The target is an acylphosphatase from Hyphomicrobiales, a small enzyme that hydrolyses acyl phosphates. The site considered here spans one of its helices, the neighbouring strands and a loop near the start of the chain.

Target sequence: MTTDPLTVHVAIEGRVQGVGYRAWCADEAAARDLSGWVRNVTGGAVEAVFTGPSDSVVDMLDALWHGPPFARVSLIRDLEAAEPASGAFAVRESA

The starting design, an 85-residue minibinder, had no reliably predicted pose on the target: SEEELQRKKKYLAGIVKFFKGMVKEAKKKGDKERAREAAEILKLVSRLLLKDSPLGEELAEMLPDDLTFDELIDVLDEMIKRLEQ

A model of the two together, with the target as the first chain:
Amino acid sequence: MTTDPLTVHVAIEGRVQGVGYRAWCADEAAARDLSGWVRNVTGGAVEAVFTGPSDSVVDMLDALWHGPPFARVSLIRDLEAAEPASGAFAVRESA
Amino acid sequence: SEEELQRKKKYLAGIVKFFKGMVKEAKKKGDKERAREAAEILKLVSRLLLKDSPLGEELAEMLPDDLTFDELIDVLDEMIKRLEQ
Repeated sequence: MTTDPLTVHVAIEGRVQGVGYRAWCADEAAARDLSGWVRNVTGGAVEAVFTGPSDSVVDMLDALWHGPPFARVSLIRDLEAAEPASGAFAVRESA
Repeated sequence: SEEELQRKKKYLAGIVKFFKGMVKEAKKKGDKERAREAAEILKLVSRLLLKDSPLGEELAEMLPDDLTFDELIDVLDEMIKRLEQ
């Protein structure tokens, strides 16, 4: 099993703000020992970076489509490459 | 390196096989949304894992939005074949 590190930078679109998405995301990323961050952005999307073993990042990407109970994800877009994150996963201030 | 590329291709093939299983379960339930979600993940992961090869974009382009369950499964089988070459 490969554990090559993977860093993803995504915008998560849909009904994802005001539904507990960031807190849920941080809990799920921490449970997978991923580094990175999540934040709300102007326009209604949630932006996130995840760094960690490839299998954990892929599992996290699948989890993002579900979200907390009232979230509705319509699209997950790849964004410009981000520097690998380290340390504990964090919720950042909204942009 | 060619060795690193072959490792990434083998790893991605395993991921595609995993999601093929998920699409088959989605088919049993008629869950078209779940199959679409699997395809979107595979497009993103193909591009990211194989970003240093044209194969990543080529595989992602094999996954258009309007495939039936059976067409998607056939595409995933073709992706696996290409990755295992």

All structures and binding outcomes described here were computed, not measured. Each variant was made from, and compared with, the best design so far. Substitutions are always in the binder.

The first variant changed R to Y at position 34 and E to M at position 40, both in the binder's second helix. It underperformed in silico. Neither design could be placed confidently, so contacts offered no explanation.

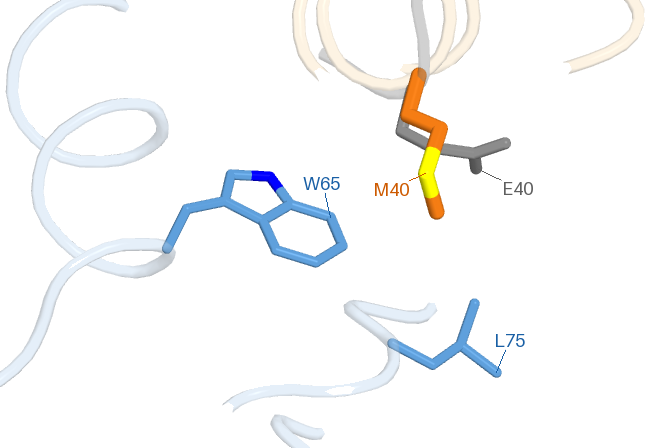
E to M at position 40, with the old side chain gray, the new one orange and target W65 and L75 blue. Dashes in these pictures mark polar contacts in a single prediction; some don't hold up in repeat predictions, and the text doesn't count them.

Substituting E to L at position 37, in the same helix, reduced predicted binding. Trading a charge for a hydrocarbon left the pose uncertain, and the cause with it.

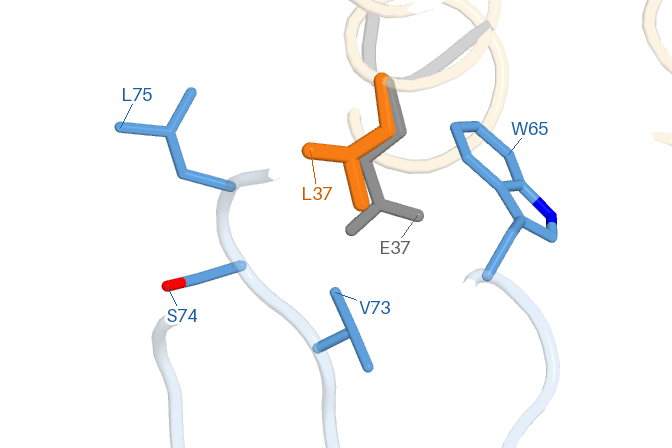
E to L at position 37 near target W65 and L75, with the old binder overlaid on the new pose.

With E to Q at position 37, predicted binding improved, and the substitution was kept. A credible pose emerged, with Q37 against W65 on the target's helix. Glutamine drops glutamate's charge but, unlike leucine, stays polar, which may suit this spot.

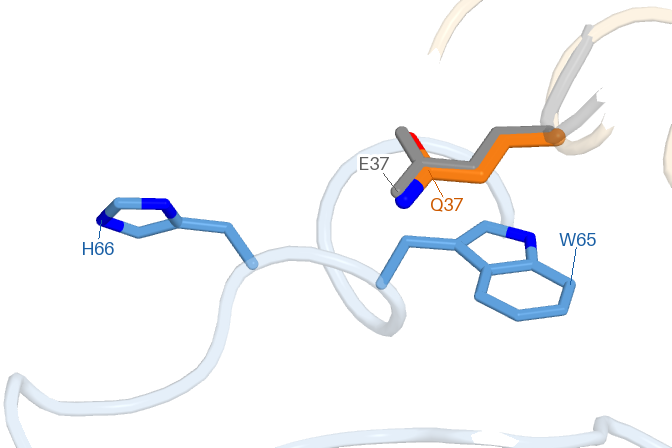
E to Q at position 37, with target W65 and H66.

Next came E to N at position 40, which was far superior by the score and was carried forward. Both residues touched target W65, but asparagine also hydrogen-bonded to the backbone of target I76. Binder L44 gained contact with target I76 and R77, and binder R47 formed a salt bridge with target D78. A shorter, uncharged side chain probably let the helix settle against this strand.

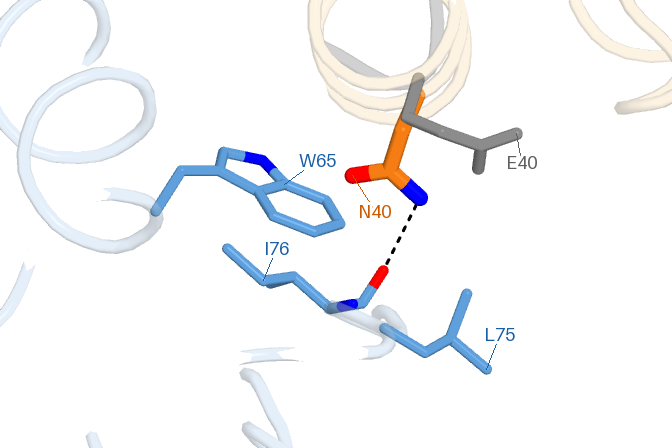
E to N at position 40, with target W65, L75 and I76.

Changing R to K at position 36, in the second helix, lowered predicted binding. Arginine had rested on target W65 and hydrogen-bonded to the backbone of target S74, whereas lysine held no lasting contact. Charge alone apparently could not replace arginine's flat, hydrogen-bonding tip.

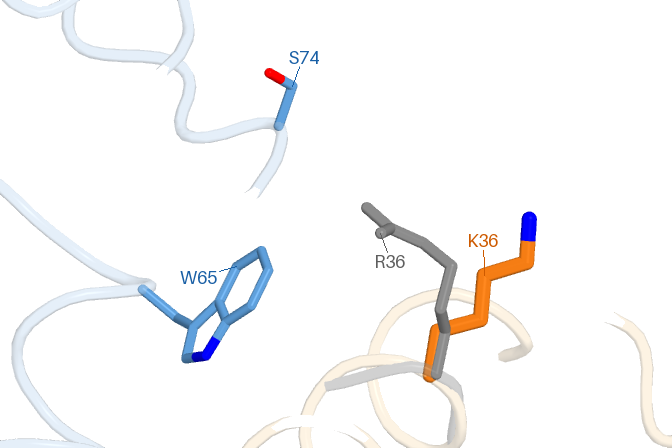
R to K at position 36, with target W65 and S74.

A variant pairing Y to K at position 11, in the first helix, with Q to Y at position 37 was far inferior by the score. Binder Y11 had touched target T2, S54 and D55, hydrogen-bonding to the last, while Q37 had met target W65. The pose became uncertain, and either substitution could have been responsible.

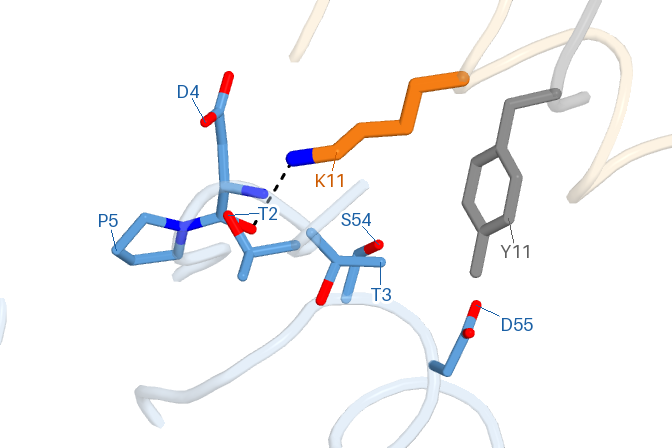
Y to K at position 11, with target T2, S54 and D55.

Together, F to R at position 18 and L to N at position 48 improved predicted binding, and both were retained. In the first helix, phenylalanine had lacked a steady partner, but arginine made a salt bridge with target D59. In the second, asparagine kept leucine's contact with target V8, gave up L6 and hydrogen-bonded to D78. Elsewhere, binder R7 paired with target D4 and binder E4 no longer sat near that like charge, though binder Y11 lost a hydrogen bond. Both new residues plausibly suited the acidic surface, but their effects could not be separated.

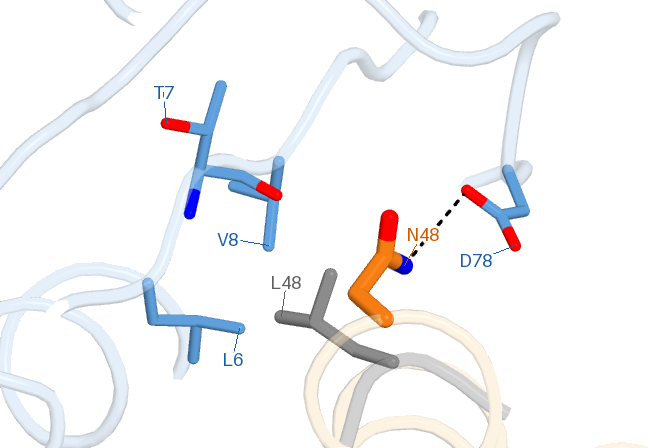
L to N at position 48, with target L6, V8 and D78.

Combining F to Y at position 19, in the first helix, with N to H at position 40 sharply reduced predicted binding. Either ring at 19 touched target V58. Histidine stayed against target W65 but lost the backbone bond to I76, while binder R36 lost its bond to target S74 and binder I41 left target L61. This hints that histidine fitted poorly beside the strand, although it was not tested alone.

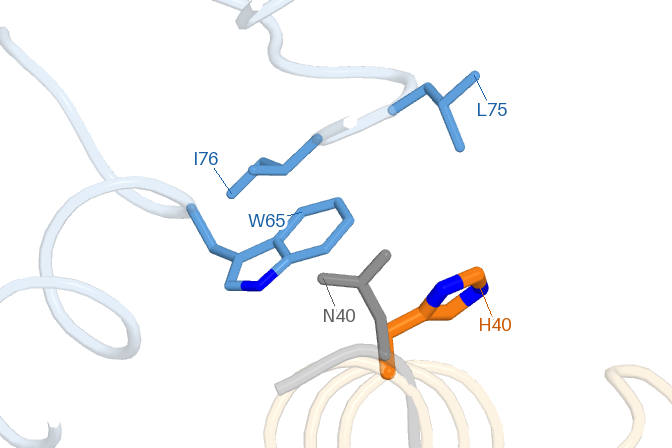
N to H at position 40, with target W65, L75 and I76.

The variant with Q to V at position 37 and V to S at position 45 underperformed badly in silico. These second-helix residues had leaned on target W65 and V58, respectively, and no dependable pose remained. Losing either the amide at 37 or the hydrophobic contact at 45 might explain it.

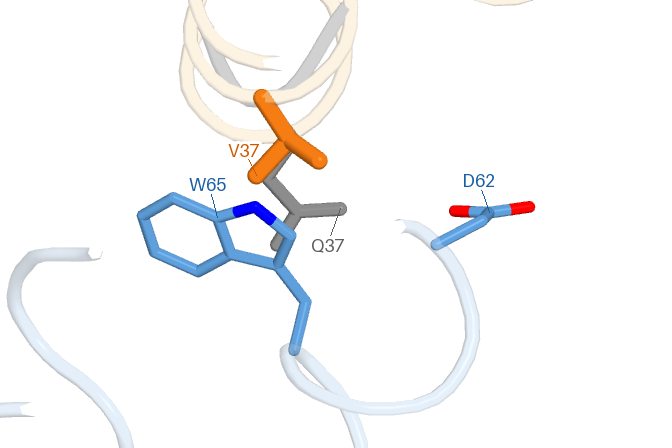
Q to V at position 37, overlaid on the earlier pose, with target D62 and W65.

Substituting Y to W at position 11 and L to I at position 44 gave a variant that was superior by the score and became the best design so far. Tryptophan kept contact with target S54 and D55, reached V58, and hydrogen-bonded to the side chain of D55 instead of its backbone. In the second helix, isoleucine added target V8 and L61 to leucine's partners, V10, I76 and D78. Binder K8 also met target D4. Fuller hydrophobic packing probably helped, though neither substitution can take sole credit.

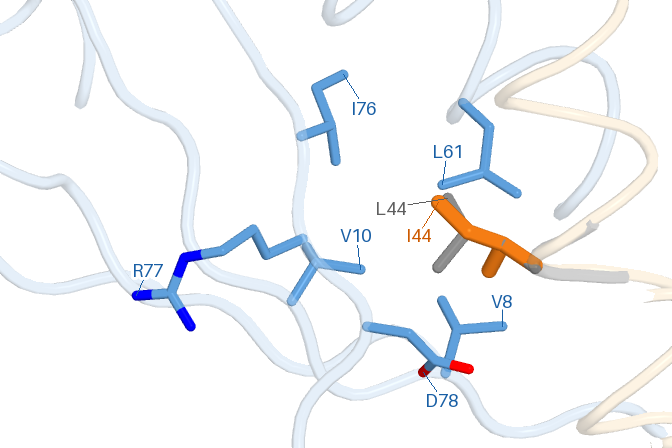
L to I at position 44, with target V8, V10, L61, I76 and D78.

With R to K at position 18 and F to Y at position 19, predicted binding was essentially unchanged, and neither was adopted. Lysine lost the salt bridge to target D59, while tyrosine stayed on target V58 and added a hydrogen bond to D62. The loss and gain may have cancelled.

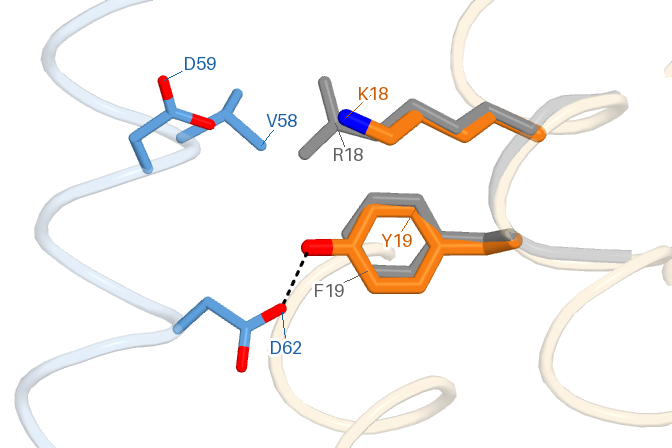
R to K at position 18 and F to Y at position 19, with target V58, D59 and D62.

Pairing R to H at position 18 with I to F at position 41 proved much inferior by the score. Histidine lost the link to target D59. In the second helix, isoleucine had touched target L61, D62 and W65, and phenylalanine exchanged W65 for V58. Binder F19 lost its own contact with V58, and binder W11 its bond to target D55, so the larger ring may have crowded the first helix.

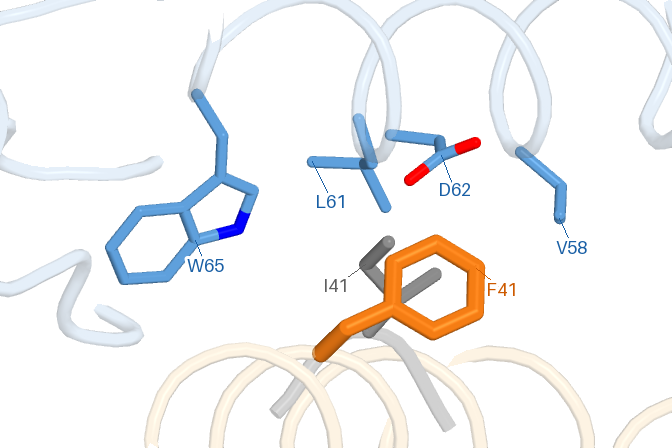
I to F at position 41, with target V58, L61, D62 and W65.

Changing Q to V at position 37 and I to W at position 44 greatly reduced predicted binding. No trustworthy pose survived. Tryptophan may have been too large for isoleucine's place among target V8, V10, L61 and I76, but valine at 37 had also appeared in an earlier poor variant.

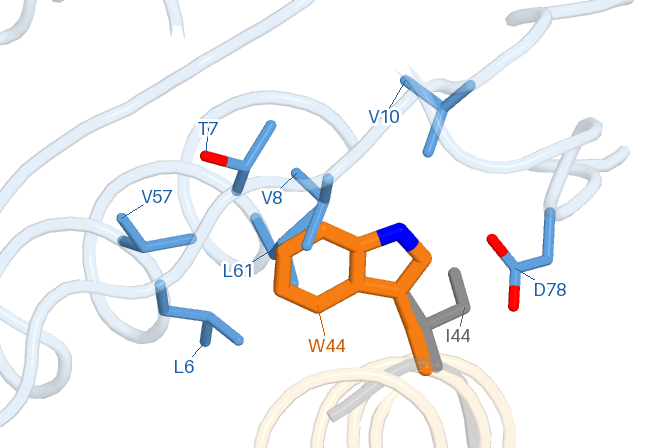
I to W at position 44, overlaid on the earlier pose, with target V8, V10, L61 and D78.

On its own, I to Y at position 41 underperformed by a wide margin in silico. The binder could no longer be placed reliably. As with phenylalanine, the space by target L61, D62 and W65 seemed ill-suited to an aromatic ring.

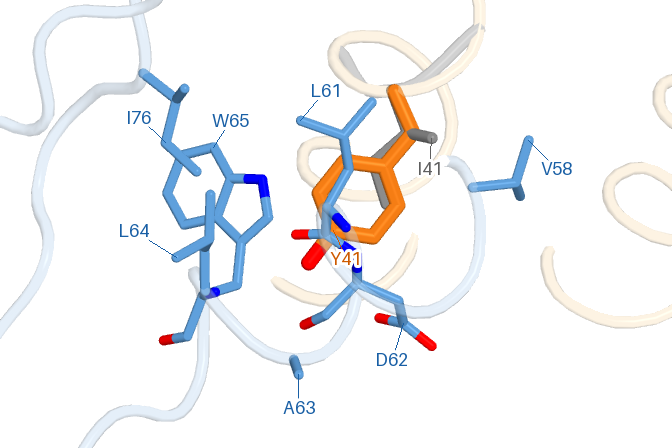
I to Y at position 41, overlaid on the earlier pose, with target L61, D62 and W65.

The substitution Q to L at position 37 was inferior by the score. Leucine still touched target W65, but binder I44 lost contact with target L61. Simply covering W65 was apparently not enough, again suggesting a preference for the polar amide.

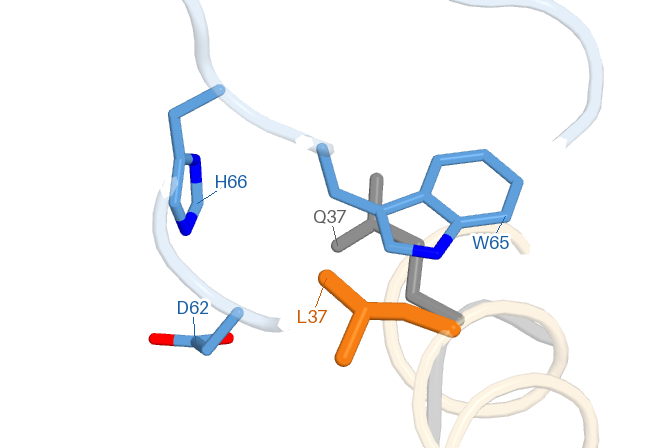
Q to L at position 37, with target D62, W65 and H66.

Introducing R to Y at position 7, in the first helix, and N to T at position 40 left predicted binding about level, so neither was kept. Tyrosine traded the salt bridge with target D4 for contact with T3. Threonine lay against target W65 and I76 without asparagine's hydrogen bonds to them. Small size and neutrality may therefore matter more at 40 than those bonds, unless the tyrosine compensated.

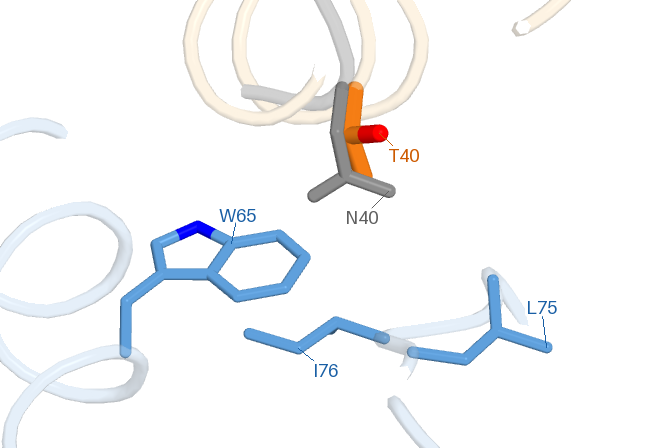
N to T at position 40, with target W65, L75 and I76.

After V to Y at position 45, predicted binding fell steeply. Valine had sat against target V58, and tyrosine left no convincing pose, probably because there was too little room for its ring.

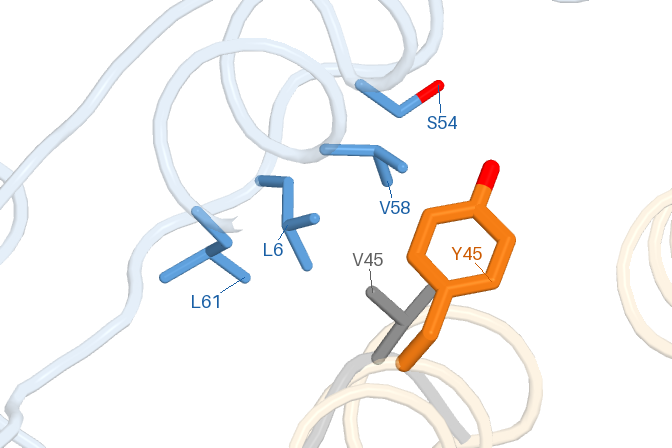
V to Y at position 45, overlaid on the earlier pose, with target L6, S54, V58 and L61.

Changing L to Y at position 49, in the second helix, made little difference by the score, and leucine stayed. Tyrosine preserved the contact with target L6, reached S54 and hydrogen-bonded to D4. The contacts did not explain why these additions brought no gain.

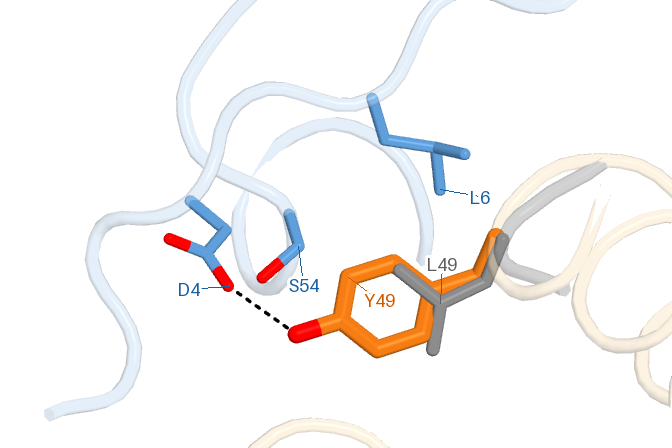
L to Y at position 49, with target D4, L6 and S54.

The best design overall carried W11, R18, Q37, N40, I44 and N48. It far outperformed the start in silico and had a confidently predicted interface.

Final sequence: SEEELQRKKKWLAGIVKRFKGMVKEAKKKGDKERARQAANILKIVSRNLLKDSPLGEELAEMLPDDLTFDELIDVLDEMIKRLEQ

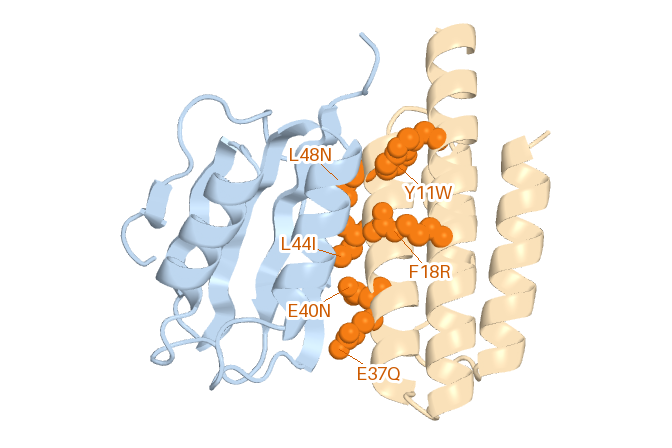
The final complex, with the target pale blue, the binder pale orange and side chains that differ from the start as orange spheres.

Against this target, the predictions favor a binder helix with compact, branched hydrophobic residues at the centre of the interface: I41 and V45 against the target's helix, and I44 between that helix and the strands. Beside target W65, they favor glutamine at 37, a small neutral residue such as asparagine at 40, and arginine rather than lysine at 36 to reach the backbone of target S74.

Around that core, the favored design lays W11 and F19 on target V58 and meets the acidic rim with positive or hydrogen-bonding groups. Binder R7, R18, R34 and R47 pair with target D4, D59, D62 and D78, respectively, and binder N48 also bonds to D78. Positions 7, 18, 19 and 49 appear to allow some variety. The predictions argue against glutamate at 37 or 40, leucine at 37, and aromatic rings at 41 or 45, and less certainly against bulky side chains at 40 and 44.